Researcher: A tryptophan sits in a loop near the start of our target, a YokU family protein from Bacillales, and a helical minibinder of 81 residues is modelled against it.

The target sequence: MKCMWCDAEPIRESVKDCYWVAPDGKTAVQILEAPALDCPNCGQYVTESMSQRIEEALYLNDFFALGSKFRYEELINAPRINKFSNKG

The starting binder: SNVERRKALKELRELAKELRELVKKGEITRKGFLARHKKKFKELRKKYPGVPAREIVNILDAMANNYPRMGSEAAIEVAFQ

Here is the predicted structure of the unmutated complex.
């Protein structure tokens, strides 16, 4: 597996604490221990596929009770929000 | 050096501003957004070899992670913390 930035090999699986903007476009949340890769040259970065998974979870999952700082696992395991009435 | 670091940061902020406008207008795909980041990385590594790659990547990774919301001011603020 090679680094997406500098093409160095090998790189390792790791985790990264990172900031993301919530769906409202205004709120920053800190996601702890997000799955990442660790390059000896470039440091830690989140892959495109994992970034899209986090983005999807921020959009679809109800993380209100988690506040503005939470672990990746807490986000992924949060219940889905229902954007439509349940009384239909 | 601190001078090279400041120049690299200035170029990264200029990129962020340009990409914010493209995202707001719907004029750039996720693939194109990422390609612009990779191109800038290689450019800055060549231009400012004294700036550690990890410092550049830390900012670029934060910007890339927020592609769908890059039109917001918050995404820029997060990337440059």
């Amino acid at each position: 597996m090679k680094c997406m930035w500098c093409d160095a090999e090998p790189i390792r699986e790791s985790v990264k604490d990172c900031y993301w903007v919530a769906p409202d476009g205004k709120t920053a949340v800190q996601i702890l221990e997000a799955p990442a890769l660790d390059c000896p040259n470039c440091g830690q970065y989140v892959t495109e596929s994992m970034s899209q998974r986090i983005e999807e979870a921020l959009y679809l999952n109800d993380f209100f009770a988690l506040g503005s700082k939470f672990r990746y696992e807490e986000l992924i395991n949060a219940p889905r929000i229902n954007k439509f009435s349940n009384k239909g | 050096s601190n001078v090279e670091r400041r120049k690299a940061l200035k170029e990264l902020r200029e990129l962020a501003k340009e990409l914010r406008e493209l995202v707001k207008k719907g004029e750039i795909t996720r693939k194109g957004f990422l390609a612009r980041h990779k191109k800038k990385f290689k450019e800055l590594r060549k231009k400012y070899p004294g700036v550690p790659a990890r410092e550049i990547v830390n900012i670029l990774d934060a910007m890339a992670n927020n592609y769908p919301r890059m039109g917001s001011e918050a995404a820029i603020e997060v990337a440059f913390q």

What surrounds that tryptophan?

Modeller: Binder helices 2 and 3 gather around it, target Trp5, and nearby target Cys42. Helix 3 continues past the target's Trp20 and Val21 strand toward its helical Glu55. Every structure and binding outcome here is a computer prediction, not a measurement.

Researcher: What does the binder replacement Val57→Ile do in helix 3?

Modeller: It is predicted to be harmful. Isoleucine still touches target Trp5 and Cys42, but binder Phe41, Ala53 and Arg54 each lose contact with part of the target. The extra carbon may crowd a snug spot, so the starting design remains the running best.

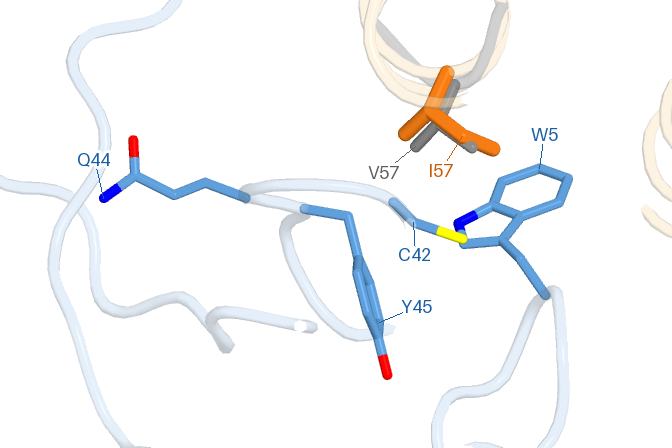
Val57→Ile beside target Trp5 and Cys42, with the old side chain gray, the new one orange and target residues blue. In every panel, a dashed line is a polar contact in that particular model; the discussion ignores those that don't recur across predictions.

Researcher: And Asp61→Arg, a turn further along?

Modeller: That is computed to be strongly unfavorable. Aspartate forms a salt bridge with target Lys16 and a hydrogen bond to the target's Val46 backbone. Arginine gives these up, and pairing with target Glu48 apparently cannot compensate. Aspartate stays.

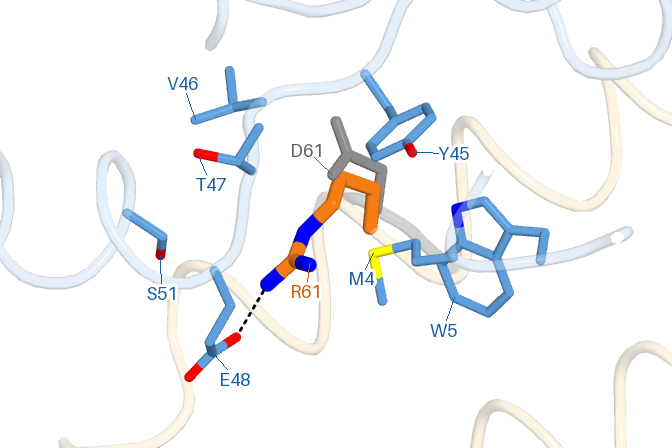
Asp61→Arg with target Trp5, Tyr45, Val46 and Glu48.

Researcher: How does Pro68→Arg fare, late in helix 3?

Modeller: It is predicted to improve binding, and this candidate becomes the running best. Proline only rests against target Glu55, whereas arginine adds a salt bridge. Removing a proline may also steady the helix.

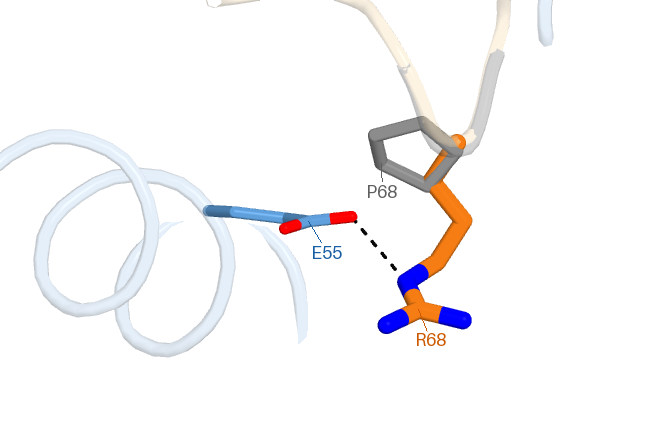
Pro68→Arg with target Glu55.

Researcher: On that design, what about Val57→Thr?

Modeller: The prediction is very harmful, so valine stays. Threonine keeps touching target Trp5 but trades packing on target Cys42 for a hydrogen bond to its backbone. The two side chains are similar in size, which suggests this spot needs nonpolar character as well as fit.

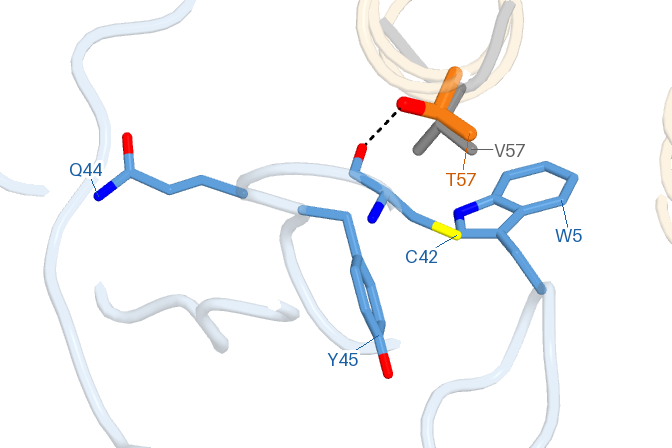
Val57→Thr with target Trp5, Cys42, Gln44 and Tyr45.

Researcher: What happens with Phe41→Ile in helix 2?

Modeller: It is predicted to impair binding and is dropped. The phenyl ring spans target Trp5, Cys6 and Cys42, while isoleucine reaches only the tryptophan. The shorter side chain probably leaves this patch underfilled.

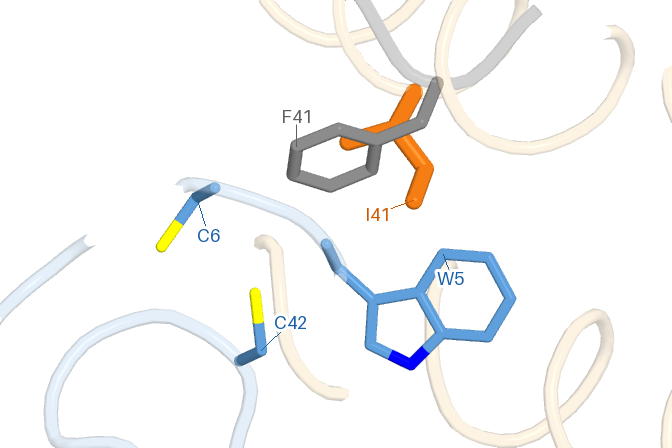
Phe41→Ile with target Trp5, Cys6 and Cys42.

Researcher: And Lys38→Tyr, in the same helix?

Modeller: That is predicted to be harmless, without a gain, so lysine stays. Both lie against target Trp5, where a lysine's carbon chain seems to serve as well as a ring.

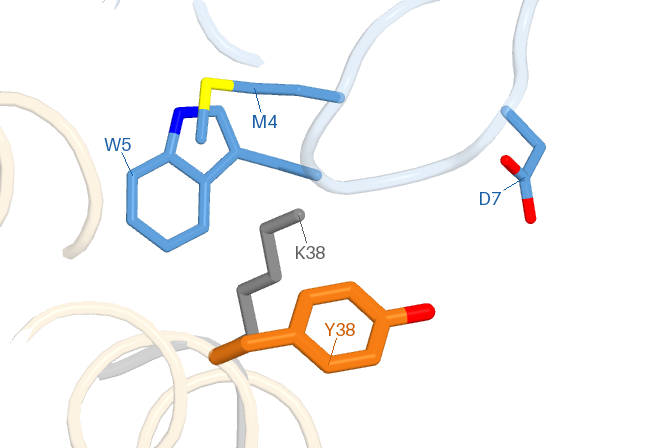
Lys38→Tyr with target Met4, Trp5 and Asp7.

Researcher: What does Asn66→Leu do in helix 3?

Modeller: It is computed to be favorable and joins Arg68 in the running best. Asparagine hydrogen-bonds to the backbone of target Tyr19 and Val21, whereas leucine simply packs against Val21. Meanwhile, in binder helix 4, Val78 gains contact with target Trp20 and Val21, and Ala74 makes a backbone hydrogen bond with target Gly25. Better seating of that helix may outweigh the lost bonds.

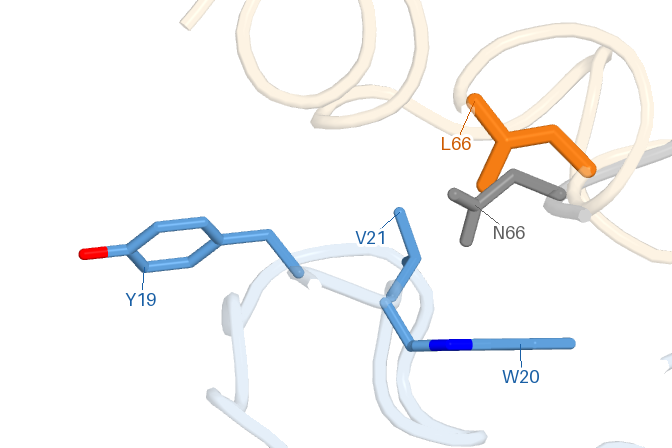
Asn66→Leu with target Tyr19, Trp20 and Val21.

Researcher: How about Arg54→Lys, early in helix 3?

Modeller: It is computed to be neutral, and arginine is retained. Lysine loses the hydrogen bonds to the backbone of target Pro40 and Asn41 but lies along target Asn41, Cys42 and Gly43. Those bonds seem dispensable when a long, positive side chain remains.

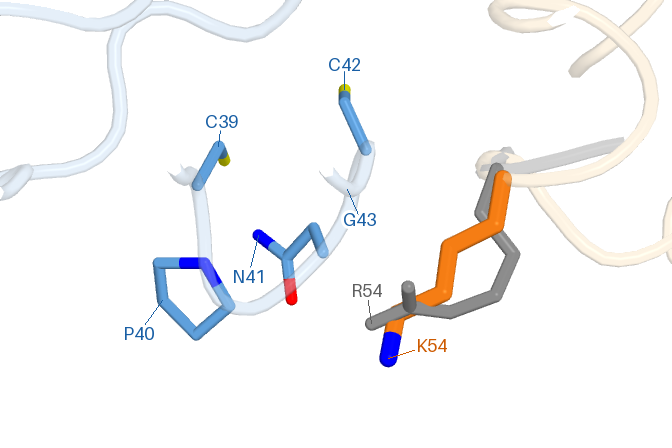
Arg54→Lys with target Pro40, Asn41, Cys42 and Gly43.

Researcher: And Ala53→Tyr, next door?

Modeller: Predicted binding is essentially unchanged, so alanine stays. Tyrosine extends the contact from target Cys42 to Cys6 and Asn41, but binder Phe41 loses its hold on Cys42. Gain and loss may cancel.

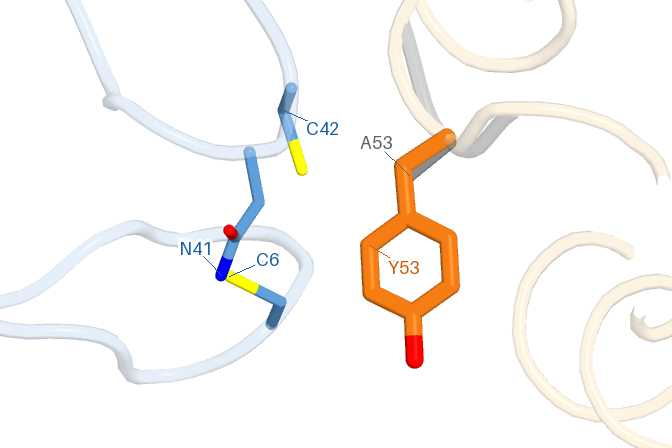
Ala53→Tyr with target Cys6, Asn41 and Cys42.

Researcher: What comes of Phe41→Trp?

Modeller: It is predicted to impair binding severely, and phenylalanine stays. Tryptophan adds a hydrogen bond to the target's Trp5 backbone but loses target Cys6, and binder Ala53 comes away from target Cys42. Taken with the isoleucine result, this suggests a space closely matched to a phenyl ring.

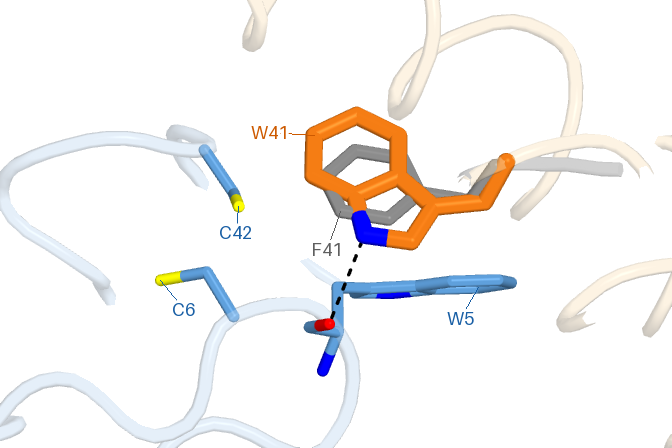
Phe41→Trp with target Trp5, Cys6 and Cys42.

Researcher: And Val57→Tyr?

Modeller: This candidate is computed to be highly unfavorable and is discarded. It yields no reliable bound arrangement, so I can't describe new contacts. Plausibly the ring is too large for valine's place against target Trp5 and Cys42.

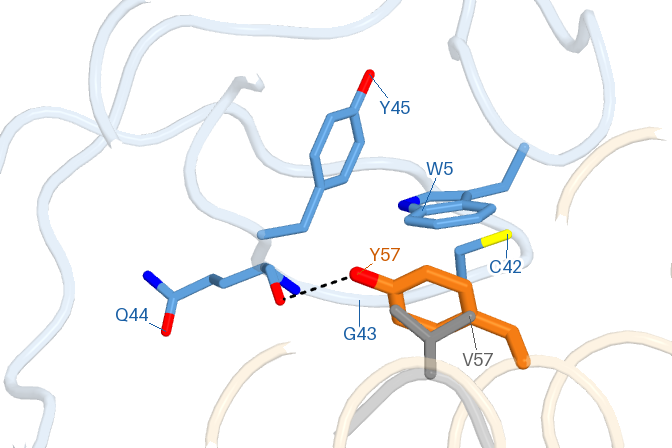
Val57→Tyr with target Trp5, Cys42 and Tyr45.

Researcher: What does Asn65→Leu do in helix 3?

Modeller: It is predicted to be very harmful, so asparagine stays. Asparagine rests on target Trp20 and hydrogen-bonds to target Ser51. Leucine touches these plus target Cys18 and Val46, but cannot make that bond, which may matter more than the added packing.

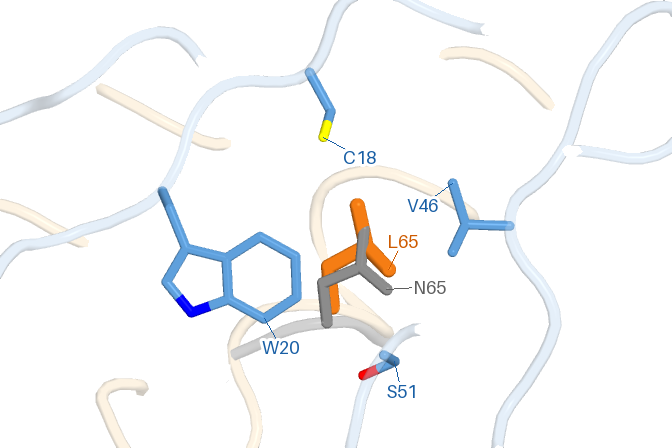
Asn65→Leu with target Cys18, Trp20, Val46 and Ser51.

Researcher: How does His37→Trp fare in helix 2?

Modeller: It is computed to be strongly unfavorable and is left behind. Both rings contact target Trp5, and hydrogen bonds shift at the distant end of the interface. Bulk may be responsible, but the contacts don't explain so large a drop.

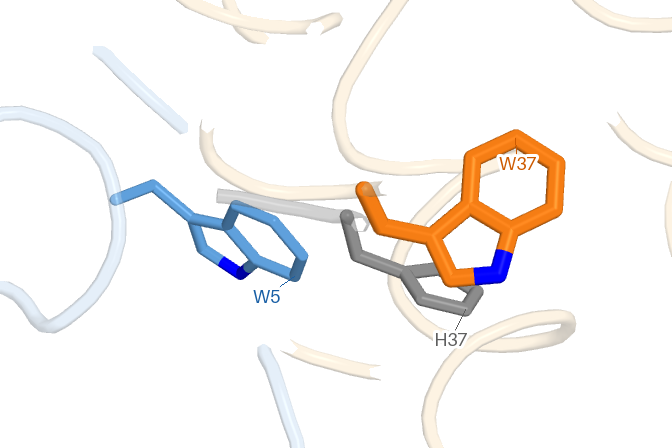
His37→Trp with target Trp5.

Researcher: What about Ala53→Leu?

Modeller: It is predicted to impair binding sharply, so alanine stays again. Leucine keeps target Cys42 and adds target Asn41, with no contact lost. Size alone can't be the reason, since tyrosine is tolerated; its branched shape may fit poorly, but that is a guess.

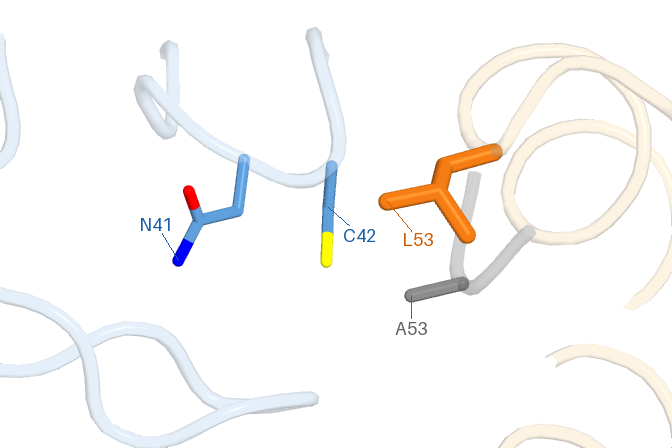
Ala53→Leu with target Asn41 and Cys42.

Researcher: And Arg54→Thr?

Modeller: The prediction is very harmful, and arginine remains. Threonine touches only target Cys42, losing target Gly43 and the backbone hydrogen bonds. Since lysine manages without those bonds, the likelier cause is lost reach or charge, or threonine's poorer fit in a helix.

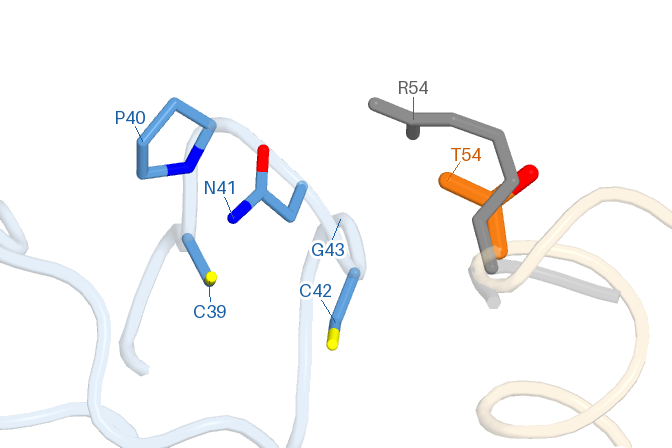
Arg54→Thr with target Pro40, Asn41, Cys42 and Gly43.

Researcher: What does Arg69→Ala do, at the end of helix 3?

Modeller: It is predicted to be helpful, and the running best now carries it. Arginine touches target Val21, Pro23 and Tyr59 and hydrogen-bonds to the Pro23 backbone. Alanine keeps only Val21, which binder Leu66 stops touching. The contacts don't account for the gain, though alanine favors helices and spares the cost of immobilizing a long side chain.

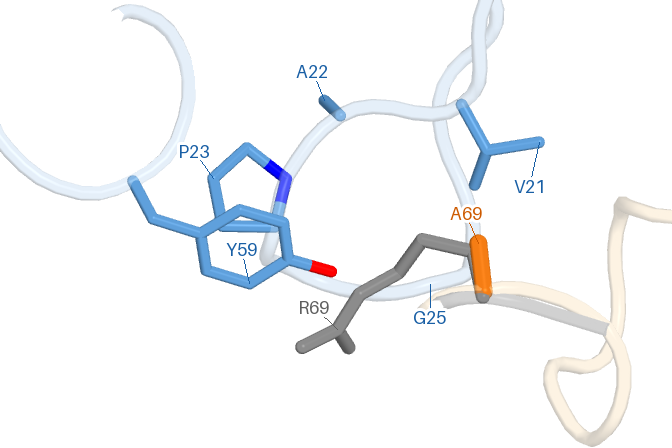
Arg69→Ala with target Val21, Pro23 and Tyr59.

Researcher: With Ala69 in place, how does Asn65→Leu fare?

Modeller: Again it is computed to be strongly unfavorable, and it is not kept. Leucine packs against target Cys18, Trp20 and Val46, but the hydrogen bond to target Ser51 is gone. The same result in both settings supports a need for a polar group here.

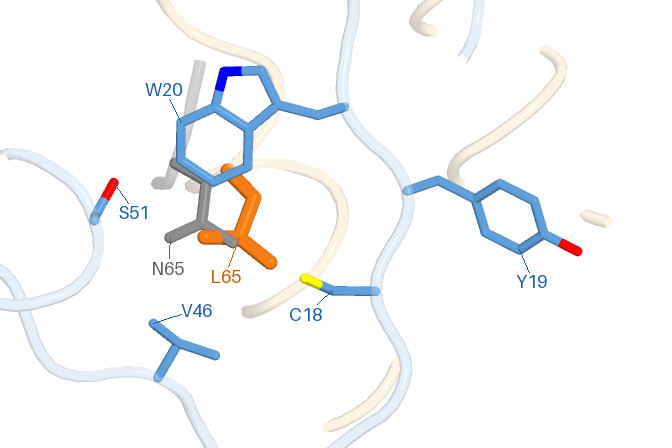
Asn65→Leu with target Cys18, Trp20, Val46 and Ser51.

Researcher: Which design is best overall?

Modeller: The one carrying Asn66→Leu + Pro68→Arg + Arg69→Ala. It is predicted to bind far better than the start, with a confidently modelled interface.

Its sequence: SNVERRKALKELRELAKELRELVKKGEITRKGFLARHKKKFKELRKKYPGVPAREIVNILDAMANLYRAMGSEAAIEVAFQ

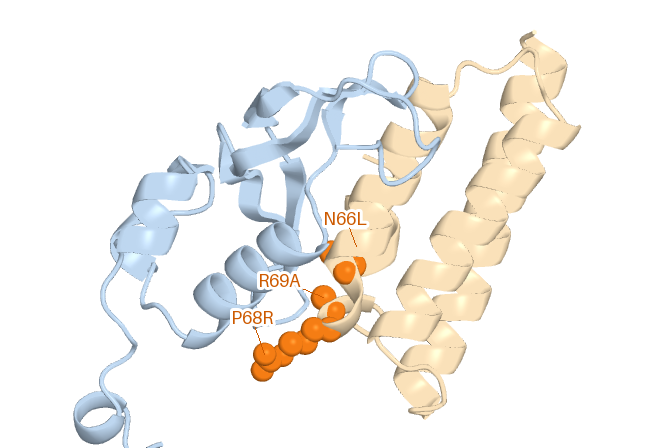
The final complex, with the target pale blue, the binder pale orange and side chains that differ from the start as orange spheres.

Researcher: So what does this target want from a binder?

Modeller: The predictions favor a close fit around target Trp5 and Cys42, made by binder Phe41 and the small, nonpolar Val57, with His37 alongside. They favor a long, positive side chain at binder 54, and polar partners along helix 3: Asp61 for target Lys16, Asn65 for target Ser51, and Arg68 for target Glu55. Near target Val21 they prefer leucine at binder 66 and alanine at 69, with helix 4 lying against the target's strand.

On the binder, they argue against resizing 41, enlarging 57 or making it polar, and reversing the charge at 61. Tryptophan at 37, threonine at 54 and leucine at 53 or 65 are also disfavored. Tyrosine is tolerated at 38 or 53 but brings no predicted gain, so touching more of this target is not enough by itself.